# A minibinder against glutaredoxin

The target was glutaredoxin from Candidatus Defluviicoccus seviourii.

Target sequence: MATVEIYASPYCGYCHRAKRLLQDRNIPFEEIDVVMDPKRRQEMVQRAGGAQTVPQIFINGRHIGGSDQLAELDRAGQLQALLDAPENAAGADPA

Starting binder sequence: SDKWSEDKIDELKTKYGQTKKHERFFKRALRVLKKHGKLDELKKLLEALLNYAKKTHENPGDEKKEAKEDIEITKSFAKLKEFLKNN

Predicted structure:
Amino acid sequence: MATVEIYASPYCGYCHRAKRLLQDRNIPFEEIDVVMDPKRRQEMVQRAGGAQTVPQIFINGRHIGGSDQLAELDRAGQLQALLDAPENAAGADPA
Amino acid sequence: SDKWSEDKIDELKTKYGQTKKHERFFKRALRVLKKHGKLDELKKLLEALLNYAKKTHENPGDEKKEAKEDIEITKSFAKLKEFLKNN
């Protein structure tokens, strides 16, 4: 029901770390490959307020940041609340 | 044929989670660039990718420090994609 999106490169170790954290917690996510699709990289930069690094993670439309920011949310026990929160962007389809 | 490039494509597949889409891209790039005498361009990209993948996987550091390399790799992919589209 939560929408989790990761803009990532398959070659980036930081992206693998973020994906592993979500996988370990059984949180489904959509991976968006910014290496093969430059339009999706431009989309990432716009949605992330100008940030050009991968990964960039969005939960229910809210910009989380990269792997370090995701790990901090998880360590602080705040990740589930974000997954349960209403969507920040119009057009998300709750299942 | 150029065994070095084939070996590096295989390394990306086996070590760094290369996707089927990326594998098909590199196989076509190898064939086309070799035919056009431009194989050095593929070699440079494969070397840059492997160095980036090794650095970010094996030596966890400040992810912002590798942003320049990531951007340059993306530019090289786009340039190569455009060449393959036209050839």

All structures and outcomes described here were computed, and none was measured.

## The surface around target Tyr11 and Arg41

The first candidate, changing binder leucine 12 to arginine and phenylalanine 77 to tyrosine, was expected to weaken binding, so the starting design remained the baseline, the best design so far. Both positions kept their packing and Tyr77 added a hydrogen bond to target Tyr11, but binder Glu66 lost its bond to target Tyr14. Added polarity may have suited this largely nonpolar patch poorly.

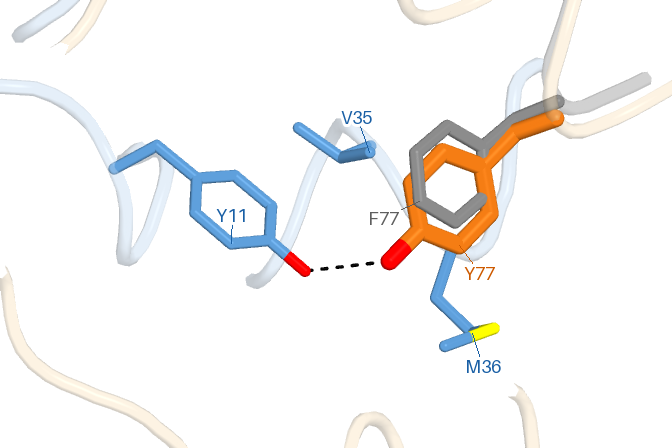
Phenylalanine 77 to tyrosine, with the old side chain gray, the new one orange, and target Tyr11, Val35 and Met36 blue. In every panel, a dashed line is a polar contact in that particular model; the text follows the consensus of the predictions, so the two can differ.

For glutamine 18 to methionine, proline 60 to threonine, glycine 61 to tyrosine and isoleucine 71 to glutamine, the prediction was essentially unchanged affinity, and none was kept. The three loop positions still only grazed the target, while Gln71 exchanged packing against target Gln52 for a hydrogen bond.

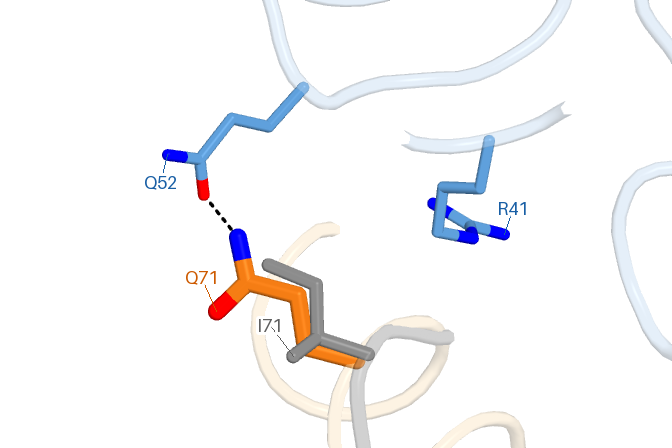
Isoleucine 71 to glutamine, beside target Arg41 and Gln52.

With histidine 57 to phenylalanine, modelled affinity held steady and the baseline stood. The new ring still lay against target Tyr11, Cys12, Gly13 and His16 but could not make histidine's hydrogen bonds. Those were perhaps dispensable, or offset by a new bond from binder Thr56 to the target Tyr11 backbone.

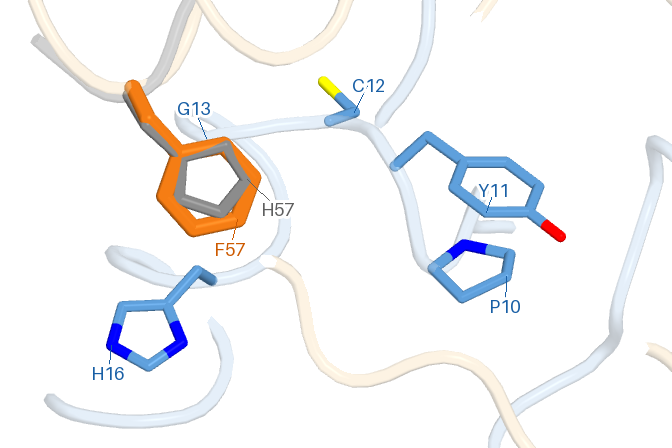
Histidine 57 to phenylalanine, with target Tyr11, Cys12, Gly13 and His16.

Changing leucine 49 to methionine and aspartate 70 to glycine was expected to weaken binding, and both were dropped. Met49 still touched target Tyr11, but target Arg41 lost its salt bridge to binder Asp70 and its hydrogen bond to binder Thr74. These losses, along with glycine's tendency to loosen helices, offered a plausible explanation.

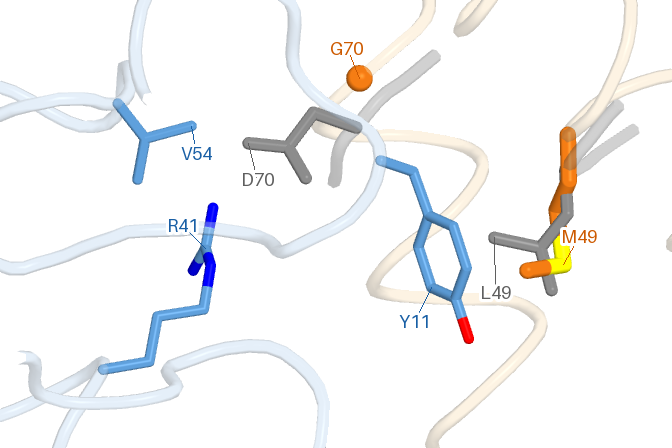
Leucine 49 to methionine and aspartate 70 to glycine, with target Tyr11, Arg41 and Val54.

For lysine 21 to glutamate with threonine 74 to serine, the prediction was little change in affinity, leaving the baseline in place. Glu21 still rested on target Met36, although near the like charge of target Asp33. Serine gave up threonine's packing against target Arg41 but preserved the hydrogen bond.

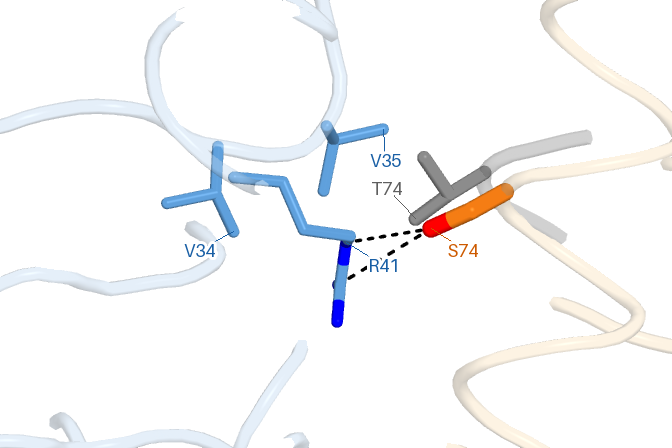
Threonine 74 to serine, with target Val34, Val35 and Arg41.

With tyrosine 16 to phenylalanine, threonine 56 to asparagine, aspartate 62 to asparagine and aspartate 70 to phenylalanine, computed affinity declined and the candidate was set aside. Phe70 reached target Ser9, Val34, Val35 and Val54 at the price of the Arg41 salt bridge. Asn56 lost threonine's hold on target Tyr14 and the Gly13 backbone. The new packing apparently could not repay these losses.

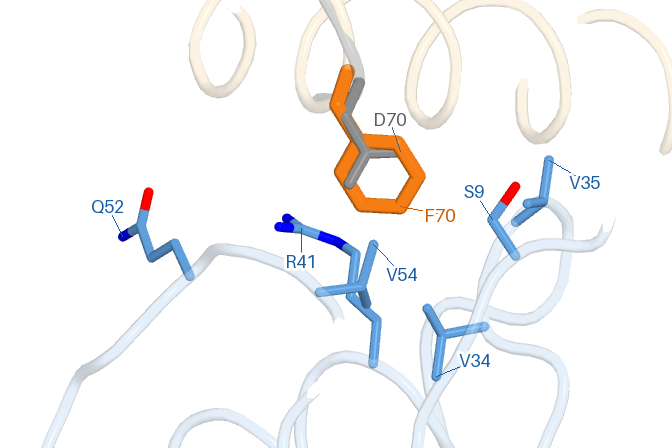
Aspartate 70 to phenylalanine, with target Ser9, Val34, Val35, Arg41 and Val54.

Histidine 57 to tyrosine with isoleucine 71 to leucine was expected to leave binding much as it was, and neither was adopted. Tyr57 preserved the ring's packing and formed a hydrogen bond to the backbone of target Pro10 in place of histidine's bonds. Leu71 lost contact with target Gln52.

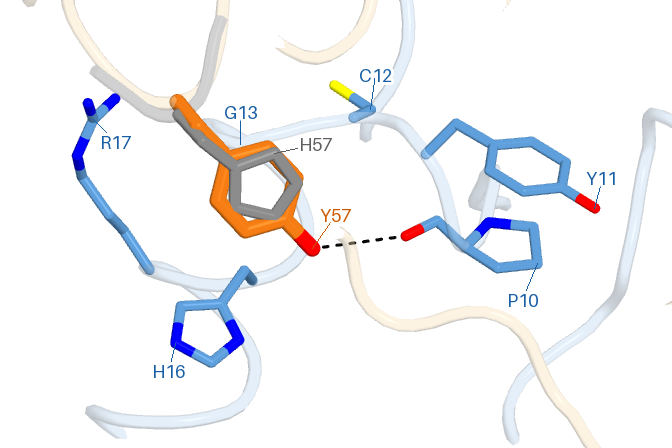
Histidine 57 to tyrosine, with target Pro10, Tyr11, Cys12, Gly13 and His16.

## The binder loop and helix facing target Tyr11 and Met36

For glutamine 18 to asparagine with asparagine 59 to isoleucine, the prediction was similar affinity, so the baseline stayed. Asn18 settled against target Tyr11, which glutamine had only brushed, while position 59 remained at the fringe of target Tyr14.

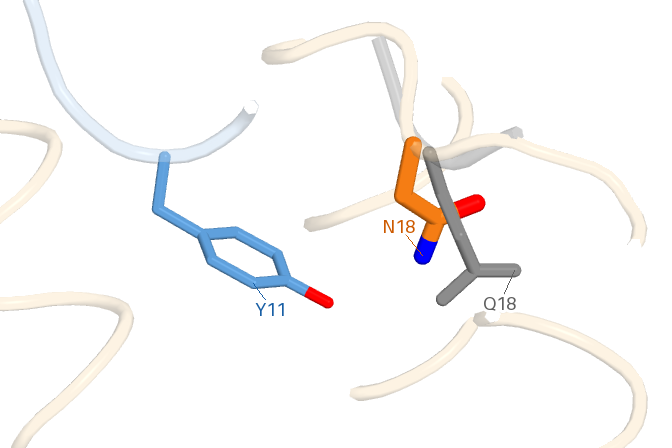
Glutamine 18 to asparagine, beside target Tyr11.

With histidine 22 to glutamine and glutamate 63 to tyrosine, modelled affinity fell and the pair was rejected. Gln22 kept the hydrogen bonds to target Tyr11 and Asp33 but lost target Val35, and binder Lys21 slipped off target Met36. Tyr63 stayed on target Tyr14 and removed a negative charge near target Asp68, which seemingly did not compensate.

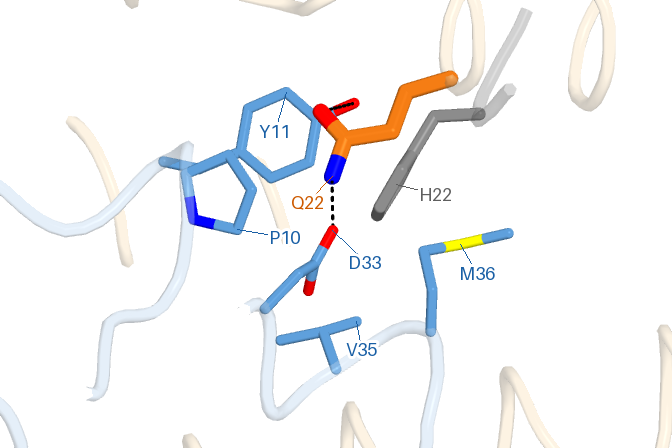
Histidine 22 to glutamine, with target Pro10, Tyr11, Asp33, Val35 and Met36.

Histidine 22 to lysine, alone, was expected to weaken binding and was discarded. Lysine formed a salt bridge with target Asp33 but lost the hydrogen bond to target Tyr11 and the packing against Val35. Both replacements of His22 thus gave up Val35, suggesting that the flat ring filled this site better than a flexible chain.

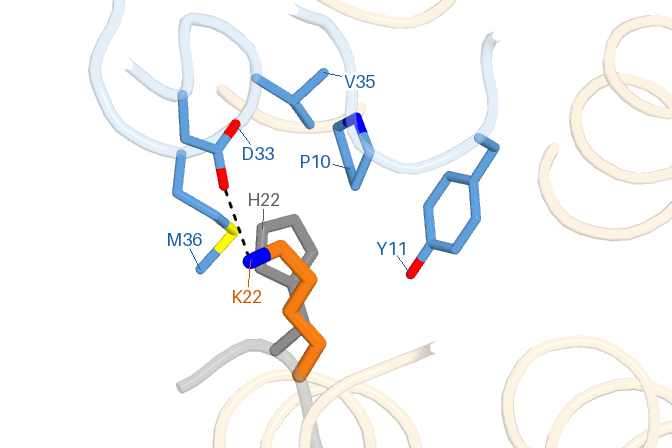
Histidine 22 to lysine, with target Pro10, Tyr11, Asp33, Val35 and Met36.

For glutamine 18 to isoleucine, the prediction was a gain of affinity, and this candidate became the baseline. A glancing contact with target Tyr11 became real packing, and binder Phe26 joined it as binder Ala53 withdrew. Asparagine had also reached Tyr11, in a pair that brought no gain, and methionine had only grazed it. The benefit therefore probably required both nonpolar character and a suitable shape.

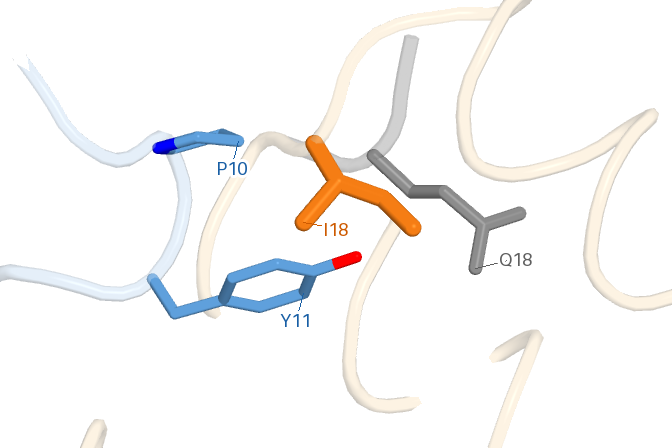
Glutamine 18 to isoleucine, beside target Pro10 and Tyr11.

With lysine 20 to glutamate and lysine 21 to glutamate, computed affinity improved, and both entered the baseline. The contacts did not explain why: position 20 had no lasting partner before or after, and Glu21 kept lysine's contact with target Met36 while sitting near negatively charged target Asp33.

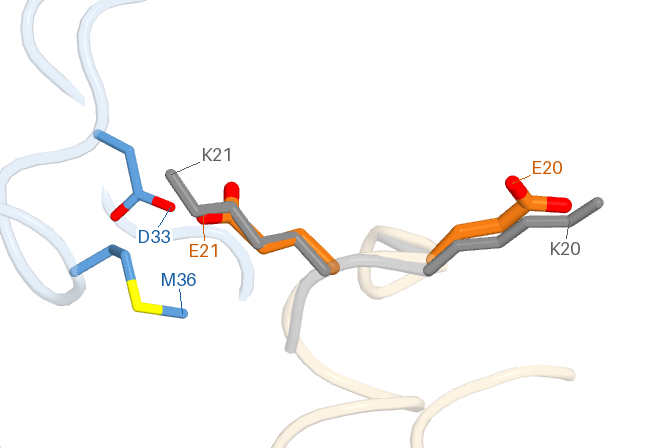
Lysine 20 to glutamate and lysine 21 to glutamate, with target Asp33 and Met36.

## The binder's fourth helix and target Tyr14 and Thr53

Alanine 53 to leucine, histidine 57 to asparagine, glutamate 63 to threonine and isoleucine 71 to tyrosine were together expected to weaken binding severely, and all were abandoned. In the baseline, binder His57 had engaged target Gly13, and binder Glu63 had engaged target Tyr14 and the Ser67 backbone. The candidate could not be placed reliably on the target, so its contacts and the cause of the loss remained unknown.

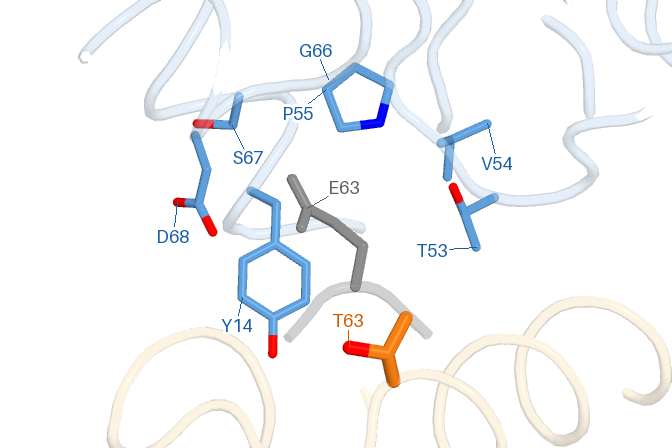
Glutamate 63 to threonine, laid onto the earlier design's pose, with target Tyr14, Ser67 and Asp68.

For glutamate 21 to serine with lysine 64 to glutamate, the prediction was a loss of affinity, and the baseline was retained. The short serine nearly lost touch with target Met36, while Glu64 moved against target Thr53. Reduced cover of Met36 may have outweighed relief of the repulsion from target Asp33.

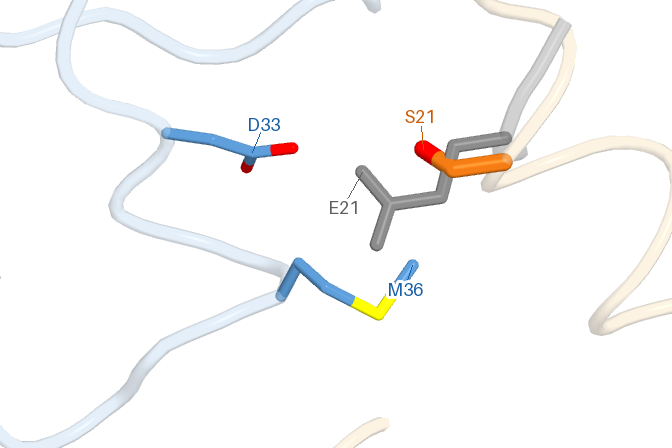
Glutamate 21 to serine, beside target Asp33 and Met36.

With glutamate 21 to glycine, asparagine 59 to histidine, alanine 67 to isoleucine and threonine 74 to valine, modelled affinity dropped sharply, and nothing was carried forward. Ile67 gained packing against target Gln52 and Thr53, but Gly21 scarcely reached target Met36, and Val74 lacked the hydroxyl to bond with target Arg41. Either loss could have contributed, as could glycine within a helix.

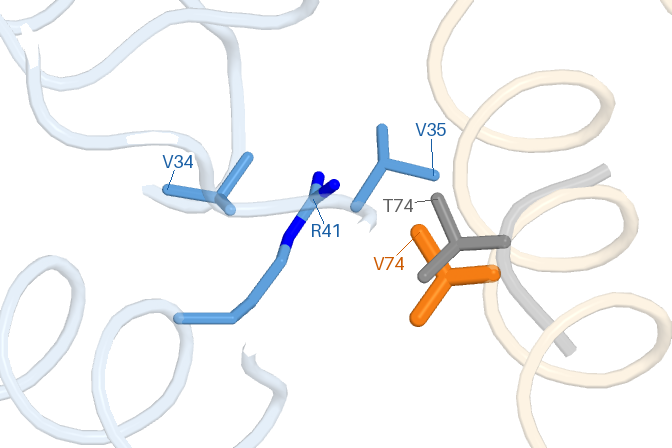
Threonine 74 to valine, with target Val34, Val35 and Arg41.

Serine 5 to phenylalanine, phenylalanine 26 to leucine, histidine 57 to phenylalanine and glutamate 63 to lysine were expected to improve binding, and all joined the baseline. Lys63 stayed against target Tyr14 and turned the repulsion from target Asp68 into a salt bridge. Phe57 covered target Cys12, Gly13 and His16, where histidine had by then held only Gly13, and binder Gly61 and Glu66 gained hydrogen bonds to target Tyr14. Phe5 made no lasting contact, and Leu26 drew back from target Tyr11. The charge reversal was a plausible cause but was never tested alone.

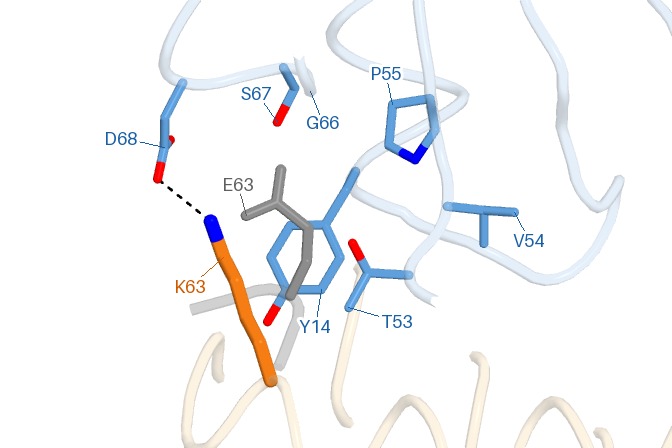
Glutamate 63 to lysine, with target Tyr14, Ser67 and Asp68.

## The interface as a whole

This last candidate was the best overall, predicted to bind far better than the starting design, with a confidently modelled interface. It carried Phe5, Ile18, Glu20, Glu21, Leu26, Phe57 and Lys63.

Final binder sequence: SDKWFEDKIDELKTKYGITEEHERFLKRALRVLKKHGKLDELKKLLEALLNYAKKTFENPGDKKKEAKEDIEITKSFAKLKEFLKNN

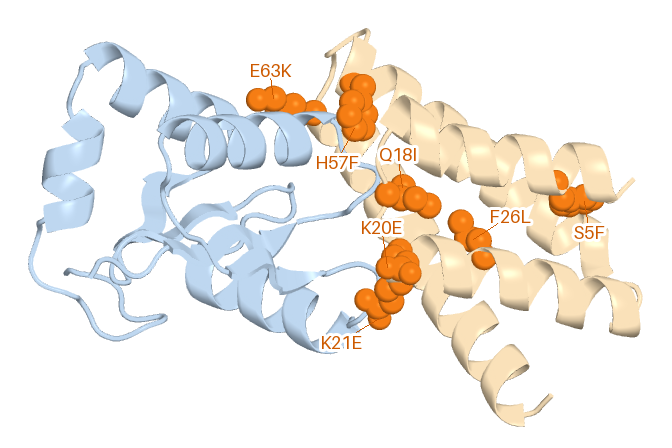
The final complex, with the target pale blue, the binder pale orange, and side chains that differ from the start as orange spheres.

The predictions favored a binder that surrounded target Tyr11, Val35 and Met36 with largely nonpolar side chains, including Leu12, Phe25, Leu49, Tyr52, Phe77 and Ile18, the only replacement to bring a predicted gain alone. They also favored histidine at binder position 22, combining ring packing with hydrogen bonds, and a side chain at 21 long enough to reach target Met36. Position 57 accepted several aromatic rings.

Around this core, the favored design matched the target's polar groups: binder Asp70 and a hydroxyl at 74 for Arg41, binder Thr56 for the Gly13 backbone, and binder Lys63 for Asp68. Although mostly drawn from combined replacements, the predictions argued against flexible substitutes for His22, very short residues at 21, and trading the polar contacts with target Arg41 for extra hydrophobic packing.